Substitutions in a minibinder against an Actinomadura PadR family regulator

A leucine set among arginines marks the helical site examined here on a PadR family transcriptional regulator from Actinomadura. The binder is a 72-residue minibinder that meets this site mainly through its second and third helices. All structures and outcomes below reflect a computed view of the interface, and none is a laboratory measurement.

Target sequence: MQDIVLALLAKEPAHGYELRARLRDALGPLGEDLNAGQVYVTLRRLEKAGLVESRVVGQSDRPDRKVHDLTPAGRERVAAWLAEQDWERTAPTEFHLKLVAARAARLADPVEIVDAQRRDLLRRLAGVQRAALAEPPGSRAALLLEGAALRLQADLRWLDACETHWTKEAE

Starting binder sequence: MTIEEEQDELIREAERLLKGGTKKEKRKFRRDVVDVAVRNISSYRTISRAVRIRLNEKHEALVKLSQELGIR

Backbone model:
């Protein structure tokens, strides 16, 4: 959630109310239970981390009257997050949210993010298959590497589906 | 068409794309490489070790071409 909040602020500064509405739109089913308190807790944590700055606009002291914007460190965090290709540490839900955030904030093309990840996974598959060929046929190591190849196969097929979806959304 | 024949066609397509392919054509090429790689995995238990080595060498060539096309 922190990274999608930062991405939405990267497009433009926002009140907490506006940010919650944009978050619900971007998260779809994942945002059905999102409440104002969760948004403000997230913003407070990002402020404490130096990634977001906030100021009161006008004479209001209500929490939803604050305007939130990224610091330079916050902008760097978003750029790093969108460029990250560490598939082993990226849950499918997080990858999905990265594509949603890239489109919603107009920061990157989801199709190009998918394609870059495809290139990385094809390289990894080649390494796994080479390692499998170095092992005795039928060995436990060969079985382990077969499992790794099958998981990469599933991931690569999902990336193709992602590209189809996000190409269709741009039309 | 065999997996190896499809790999050979994709190598020729990559060489053409390096000379002036569009981004869409290059993405399609990478999707086609995935399709062949998936079928190669599926055939591993039914083909000889010599054939597997040859198919993996061609897959590695396709991966290198995929990276080159990604730069351009």
């Amino acid at each position: 959630m922190q990274d999608i909040v930062l991405a939405l602020l990267a497009k433009e500064p926002a009140h907490g109310y506006e940010l919650r509405a944009r978050l619900r739109d971007a998260l779809g089913p994942l945002g059905e239970d999102l409440n104002a308190g969760q948004v403000y807790v997230t913003l407070r944590r990002l402020e404490k981390a130096g990634l977001v700055e906030s100021r009161v606009v006008g004479q209001s002291d209500r929490p939803d009257r604050k305007v939130h914007d990224l610091t330079p460190a916050g902008r760097e965090r978003v750029a790093a997050w969108l460029a990250e290709q560490d598939w082993e540490r990226t849950a499918p839900t997080e990858f999905h949210l990265k594509l949603v955030a890239a489109r919603a904030a107009r920061l990157a093309d989801p199709v190009e993010i998918v394609d870059a990840q495809r290139r990385d996974l094809l390289r990894r598959l080649a390494g796994v298959q080479r390692a499998a060929l170095a092992e005795p046929p039928g060995s436990r190591a060969a079985l382990l590497l077969e499992g790794a190849a099958l998981r990469l196969q599933a991931d690569l097929r999902w990336l193709d589906a992602c590209e189809t979806h996000w190409t269709k959304e741009a039309e | 068409m065999t997996i190896e024949e499809e790999q050979d066609e994709l190598i020729r397509e990559a060489e053409r794309l390096l000379k002036g392919g569009t981004k869409k054509e290059k993405r399609k090429f990478r999707r086609d490489v995935v399709d062949v790689a998936v079928r190669n995995i599926s055939s591993y238990r039914t083909i000889s070790r010599a054939v597997r080595i040859r198919l993996n060498e061609k897959h590695e060539a396709l991966v290198k071409l995929s990276q080159e096309l990604g730069i351009r």

The starting design is the current lead until a substitution improves on it. Each step alters the current lead and is compared with it.

Step 1. V38K in the binder gives what is likely a far poorer binder than the current lead. V38, on helix 2, rests against the target's Q153 and R157, whereas the lysine variant cannot be placed on the target with confidence. A long, positive side chain probably fits badly beside R157, where the compact valine adds no charge. V38 stays.

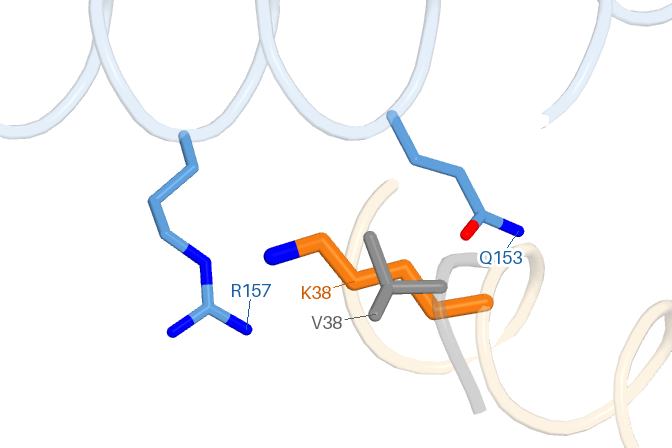
V38K is shown with target Q153 and R157; in the close-ups the old side chain is gray, the new one orange and the target's residues blue. In every panel, a dashed line is a polar contact in that particular model; the text goes by what most predictions agree on, which may be fewer bonds.

Step 2. The binder is altered by R27E, and its predicted grip on the target loosens. R27, on helix 2, lies against target V111 and D115 and forms salt bridges with E112 and E163. The glutamate loses these contacts and brings a negative charge close to E163, a plausible mismatch with this acidic patch. Small rearrangements around binder V34 and I41 do not make up the loss, and R27 is retained.

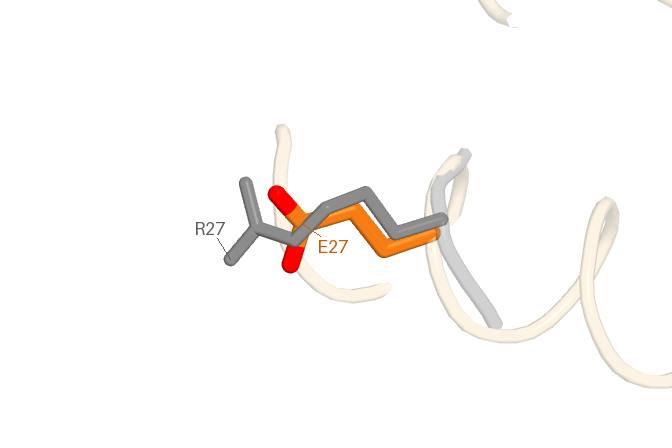
R27E is shown with the old binder laid onto the new pose, and no target residue is near enough to draw.

Step 3. As for R30E, the binder is expected to bind worse. R30, on helix 2, contacts target D115 and R119, pairing with the acid while sitting near the like charge of the arginine. The glutamate reverses this arrangement: it bridges to R118 and R119 but lies close to D115, which now pairs with binder R27. Either charge finds partners here, so the preference for arginine may come from its longer reach and closer fit. The substitution is dropped.

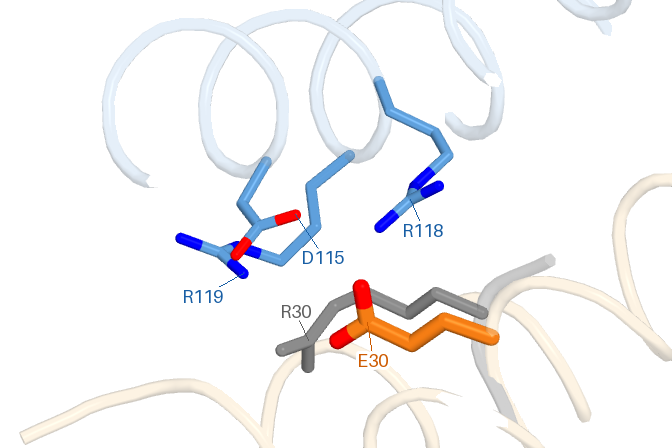
R30E is shown with target D115, R118 and R119.

Step 4. Predicted binding after Q67R is far worse than that of the current lead. Q67, on helix 3, lies along target R119 and hydrogen bonds to its backbone. The arginine only grazes R119 and makes no such bond. Loss of that anchor is a likely cause, perhaps compounded by placing one arginine beside another. Q67 is kept.

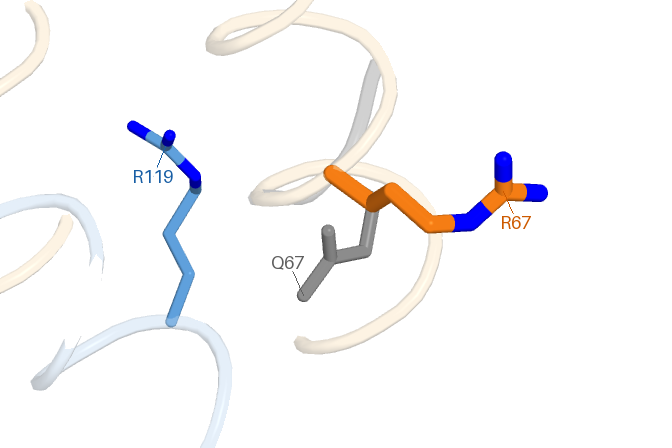
Q67R is shown with target R119.

Step 5. N56Q likely yields a better binder than the current lead. On helix 3, N56 touches only target L133. Glutamine keeps that contact, adds one with Q129 and hydrogen bonds to the backbone of A126, although binder I41 loses touch with target A149. The extra methylene appears to carry the same amide group far enough to reach the target's main chain. The N56Q design becomes the current lead.

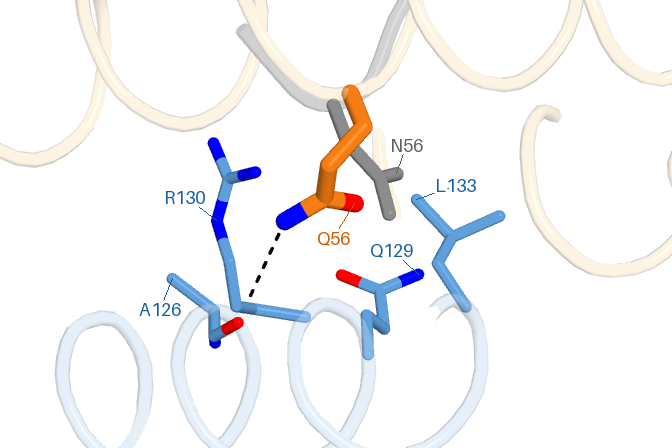
N56Q is shown with target A126, Q129, R130 and L133.

Step 6. The binder is changed by Q67Y, which greatly loosens its modelled grip. The tyrosine settles against target R123, giving up both the contact with R119 and the hydrogen bond to its backbone. Arginine also loses that bond in step 4, which suggests that the position depends on a well-placed amide that a bulkier side chain does not replace. Glutamine remains.

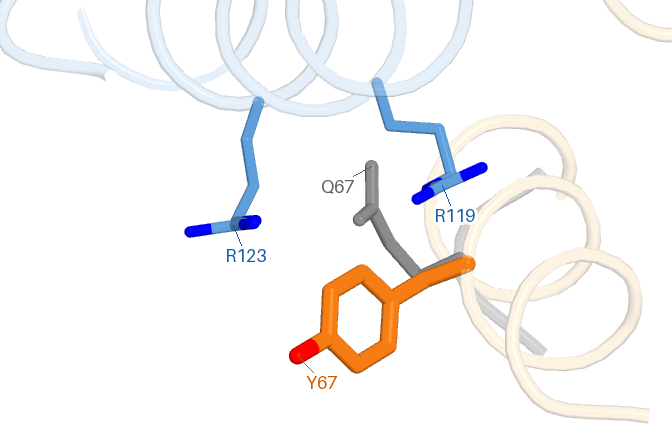
Q67Y is shown with target R119 and R123.

Step 7. With R52N, the binder is predicted to bind far worse. In the current lead, R52 on helix 3 leans against target L133; with asparagine, no reliable binding arrangement emerges. The long aliphatic stem of arginine may cover the leucine in a way that a short polar side chain cannot, though this contact alone does not explain so large an effect. R52 is retained.

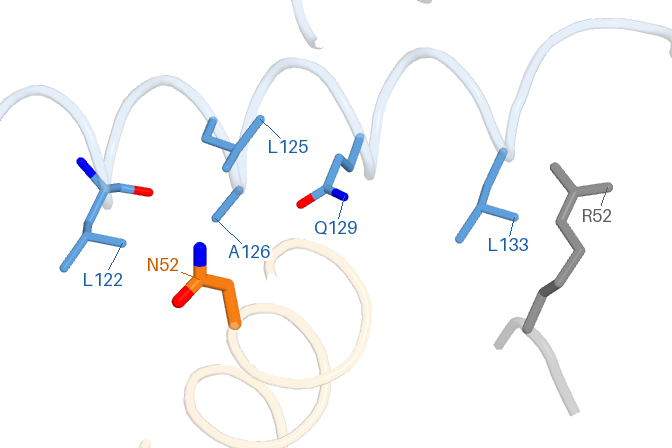
R52N is shown laid onto the earlier design's pose, with target L122, L125, A126, Q129 and L133.

Step 8. Computed binding after E60K falls far below that of the current lead. E60, on helix 3, forms a salt bridge with target R130, while the lysine makes no lasting contact with the target. The reversal removes an attraction and presents a positive charge to an arginine-rich surface, which probably accounts for the decline. E60 stays.

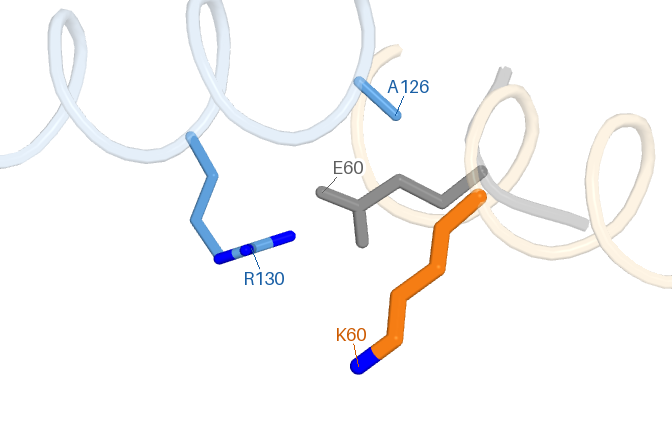
E60K is shown with target A126 and R130.

Step 9. Q56Y in the binder is likely to make it a far poorer binder than the current lead. The tyrosine still lies against target Q129 and L133, but the hydrogen bond to the backbone of A126 is gone, and binder R52 loses its contact with L133. Among asparagine, glutamine and tyrosine, only glutamine makes that bond, so the right length and polar group seem to matter more than size. Q56 is kept.

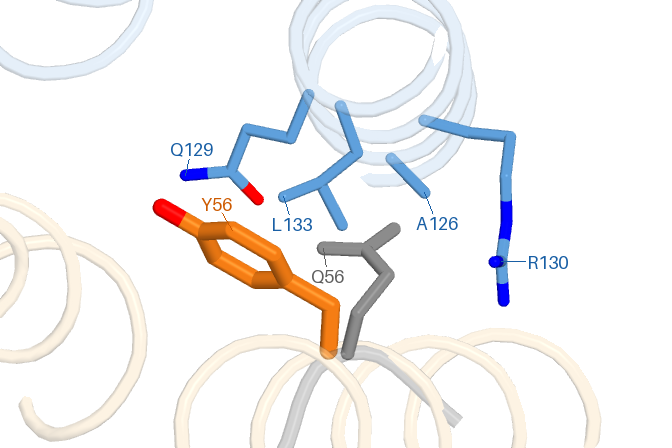
Q56Y is shown with target A126, Q129, R130 and L133.

Step 10. The binder is altered by R27N, and its expected grip is greatly weakened. The arginine's salt bridges to target E112 and E163 are no longer possible, and the variant has no dependable placement on the target. Since a neutral residue also does poorly, repulsion cannot be the whole account of step 2; the long, positive side chain itself appears to be needed. The contacts do not show why asparagine fares worse than glutamate. R27 remains.

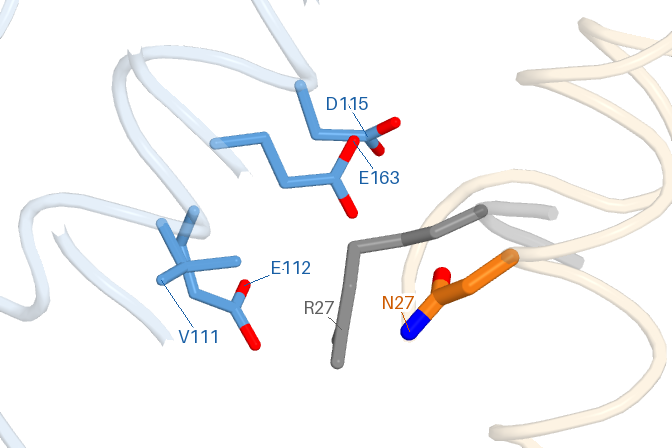
R27N is shown with target V111, E112, D115 and E163.

Step 11. As for R30L, the binder ends up binding far worse in the prediction. The leucine contacts target L122 in place of D115 and R119, and the binder shifts on the target. Binder V34 gains contacts with L125 and Q153, and binder D35 hydrogen bonds to Q153, but R27 comes away from V111, E112 and D115. Taken with step 3, this suggests that a salt bridge from position 30 helps hold helix 2 in register, with arginine the best of the residues tried. R30 is kept.

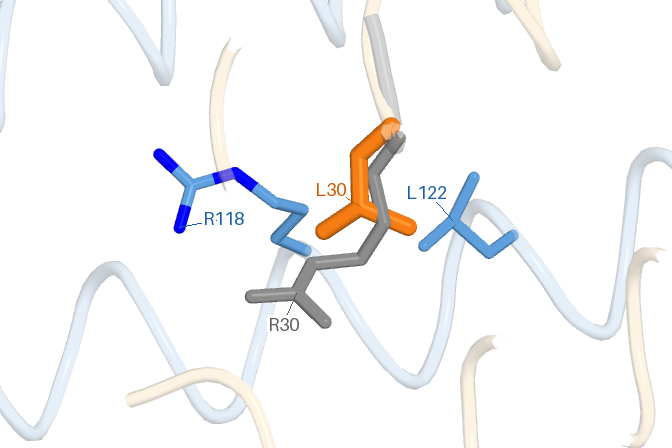
R30L is shown with the old binder laid onto the new pose, alongside target R118 and L122.

Step 12. Modelled binding after Y44H is on par with that of the current lead. Y44, at the end of helix 2, only brushes target Q129 in the current lead, and the histidine holds no consistent contact. So marginal an interaction seems to contribute little. The substitution is not carried forward.

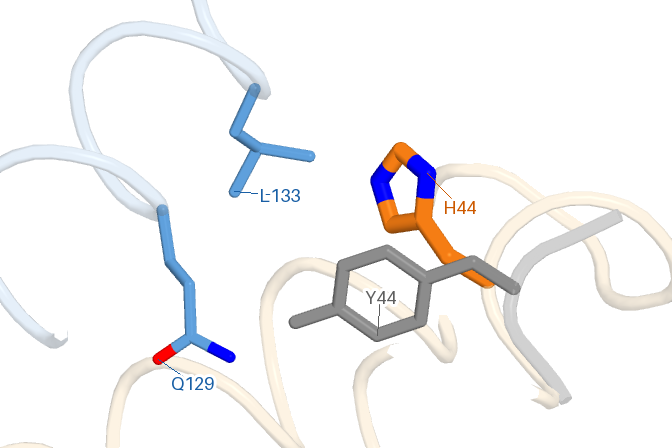
Y44H is shown with target Q129 and L133.

Step 13. A37P likely produces a far poorer binder than the current lead. A37, within helix 2, makes only light contact with target L125. The proline has no stable contact, and the binder adopts a different pose. Proline lacks the backbone NH that a helix needs, so it probably distorts the segment bearing V34, V38 and I41. A37 stays.

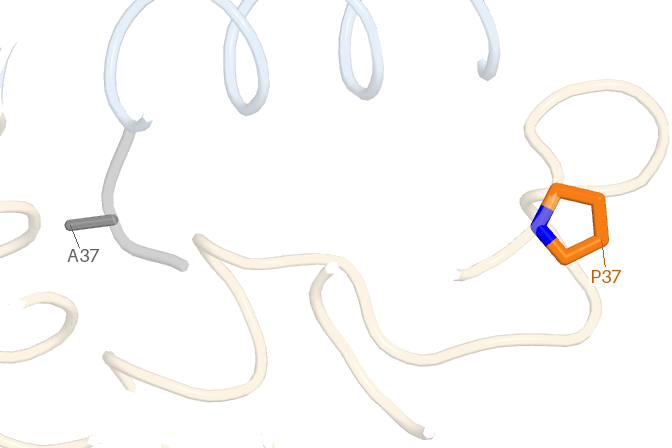
A37P is shown with the old binder laid onto the new pose, and no target residue lies within drawing range.

Step 14. The binder is changed by H59F, and its predicted grip tightens. H59, on helix 3, touches target A126 and hydrogen bonds to Q129. Phenylalanine gives up that bond but spreads across L122, L125, A126 and Q129, while binder Q56 takes over as a hydrogen-bond partner for Q129. The nonpolar ring appears to suit this largely hydrophobic patch, and the polar Q129 is still satisfied. The N56Q/H59F design becomes the current lead.

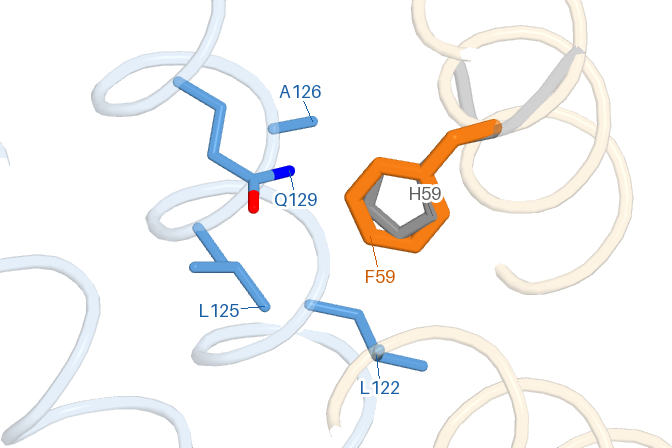
H59F is shown with target L122, L125, A126 and Q129.

Step 15. With A61R, the binder is expected to bind about as well as before. Position 61 is on helix 3, and neither alanine nor arginine engages the target there. In contrast to the neighbouring position 60, it tolerates a positive charge, presumably because it points away from the interface. The current lead is unchanged.

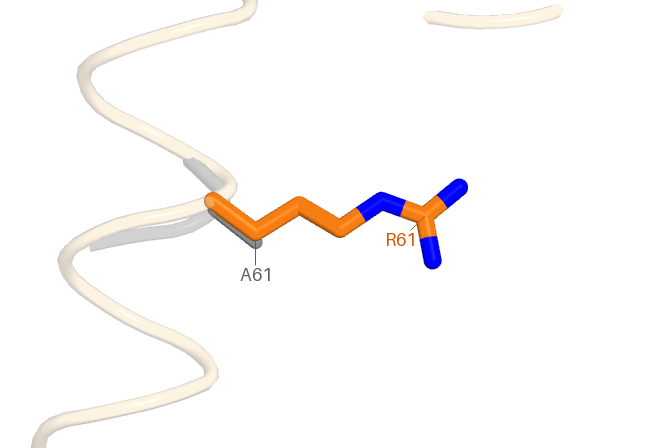
A61R is shown with no target residue close enough to draw.

Step 16. Computed binding after K24E matches that of the current lead. Position 24 lies early in helix 2, and neither side chain makes a persistent contact with the target. Charge reversal thus seems to matter where a residue has a partner across the interface, as at positions 27, 30 and 60, and little here. K24 is kept.

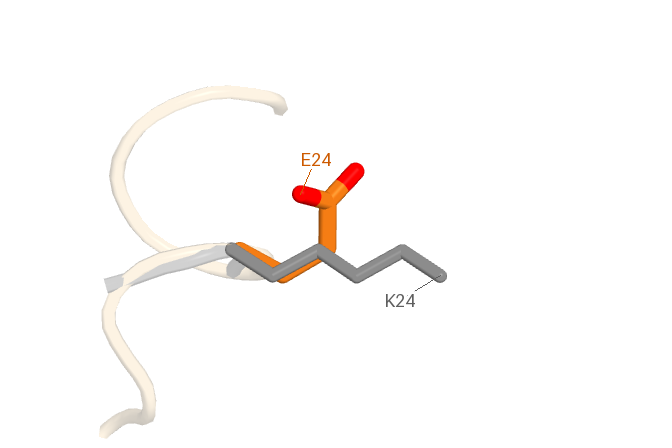
K24E is shown with no target residue nearby to draw.

Step 17. V33T in the binder likely leaves it on par with the current lead. V33, on helix 2, rests against target L122, and threonine does the same. The two side chains have a similar branched shape, which apparently preserves the contact despite the added hydroxyl. V33 is retained.

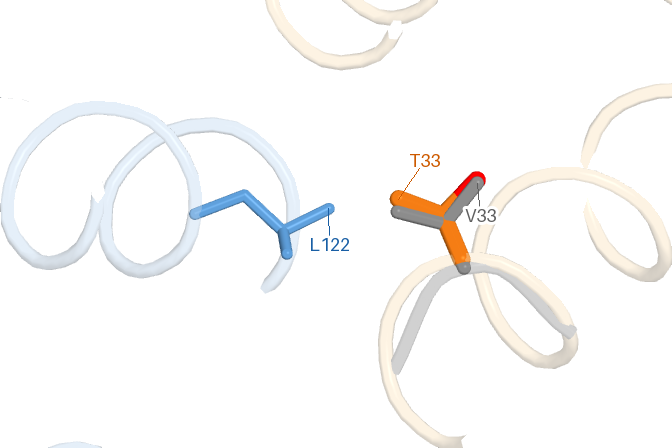
V33T is shown with target L122.

The best design overall is N56Q/H59F. It is predicted to bind better than the starting design, and its interface is modelled with confidence.

Final binder sequence: MTIEEEQDELIREAERLLKGGTKKEKRKFRRDVVDVAVRNISSYRTISRAVRIRLQEKFEALVKLSQELGIR

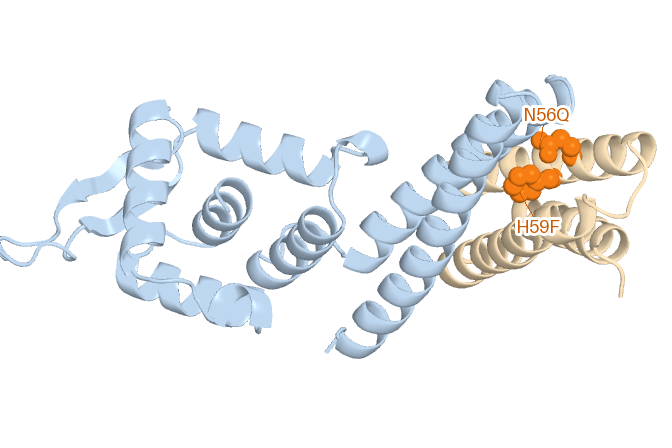
The whole final complex is shown with the target in pale blue, the binder in pale orange and the side chains that differ from the start as orange spheres.

The predictions favor a binder that covers the target's nonpolar centre and matches the charges around it. On helix 3, they favor phenylalanine at 59 over target L122, L125 and A126, glutamine at 56 and 67 to bond with the backbone of A126 and R119, glutamate at 60 opposite R130, and the long arginine at 52 against L133. On helix 2, they favor arginine at 27 for target E112 and E163, arginine at 30 for D115, and a compact, uncharged valine at 38 beside Q153 and R157. Binder R31, V34, I41, R45, R49 and V63 also contact the target but remain untested, while positions 24, 33, 44 and 61 tolerate the substitutions tried. The predictions disfavor positive side chains at 38, 60 and 67, which face target arginines, as well as loss of the arginines at 27, 30 and 52, bulky replacements for either anchoring glutamine, and proline within helix 2.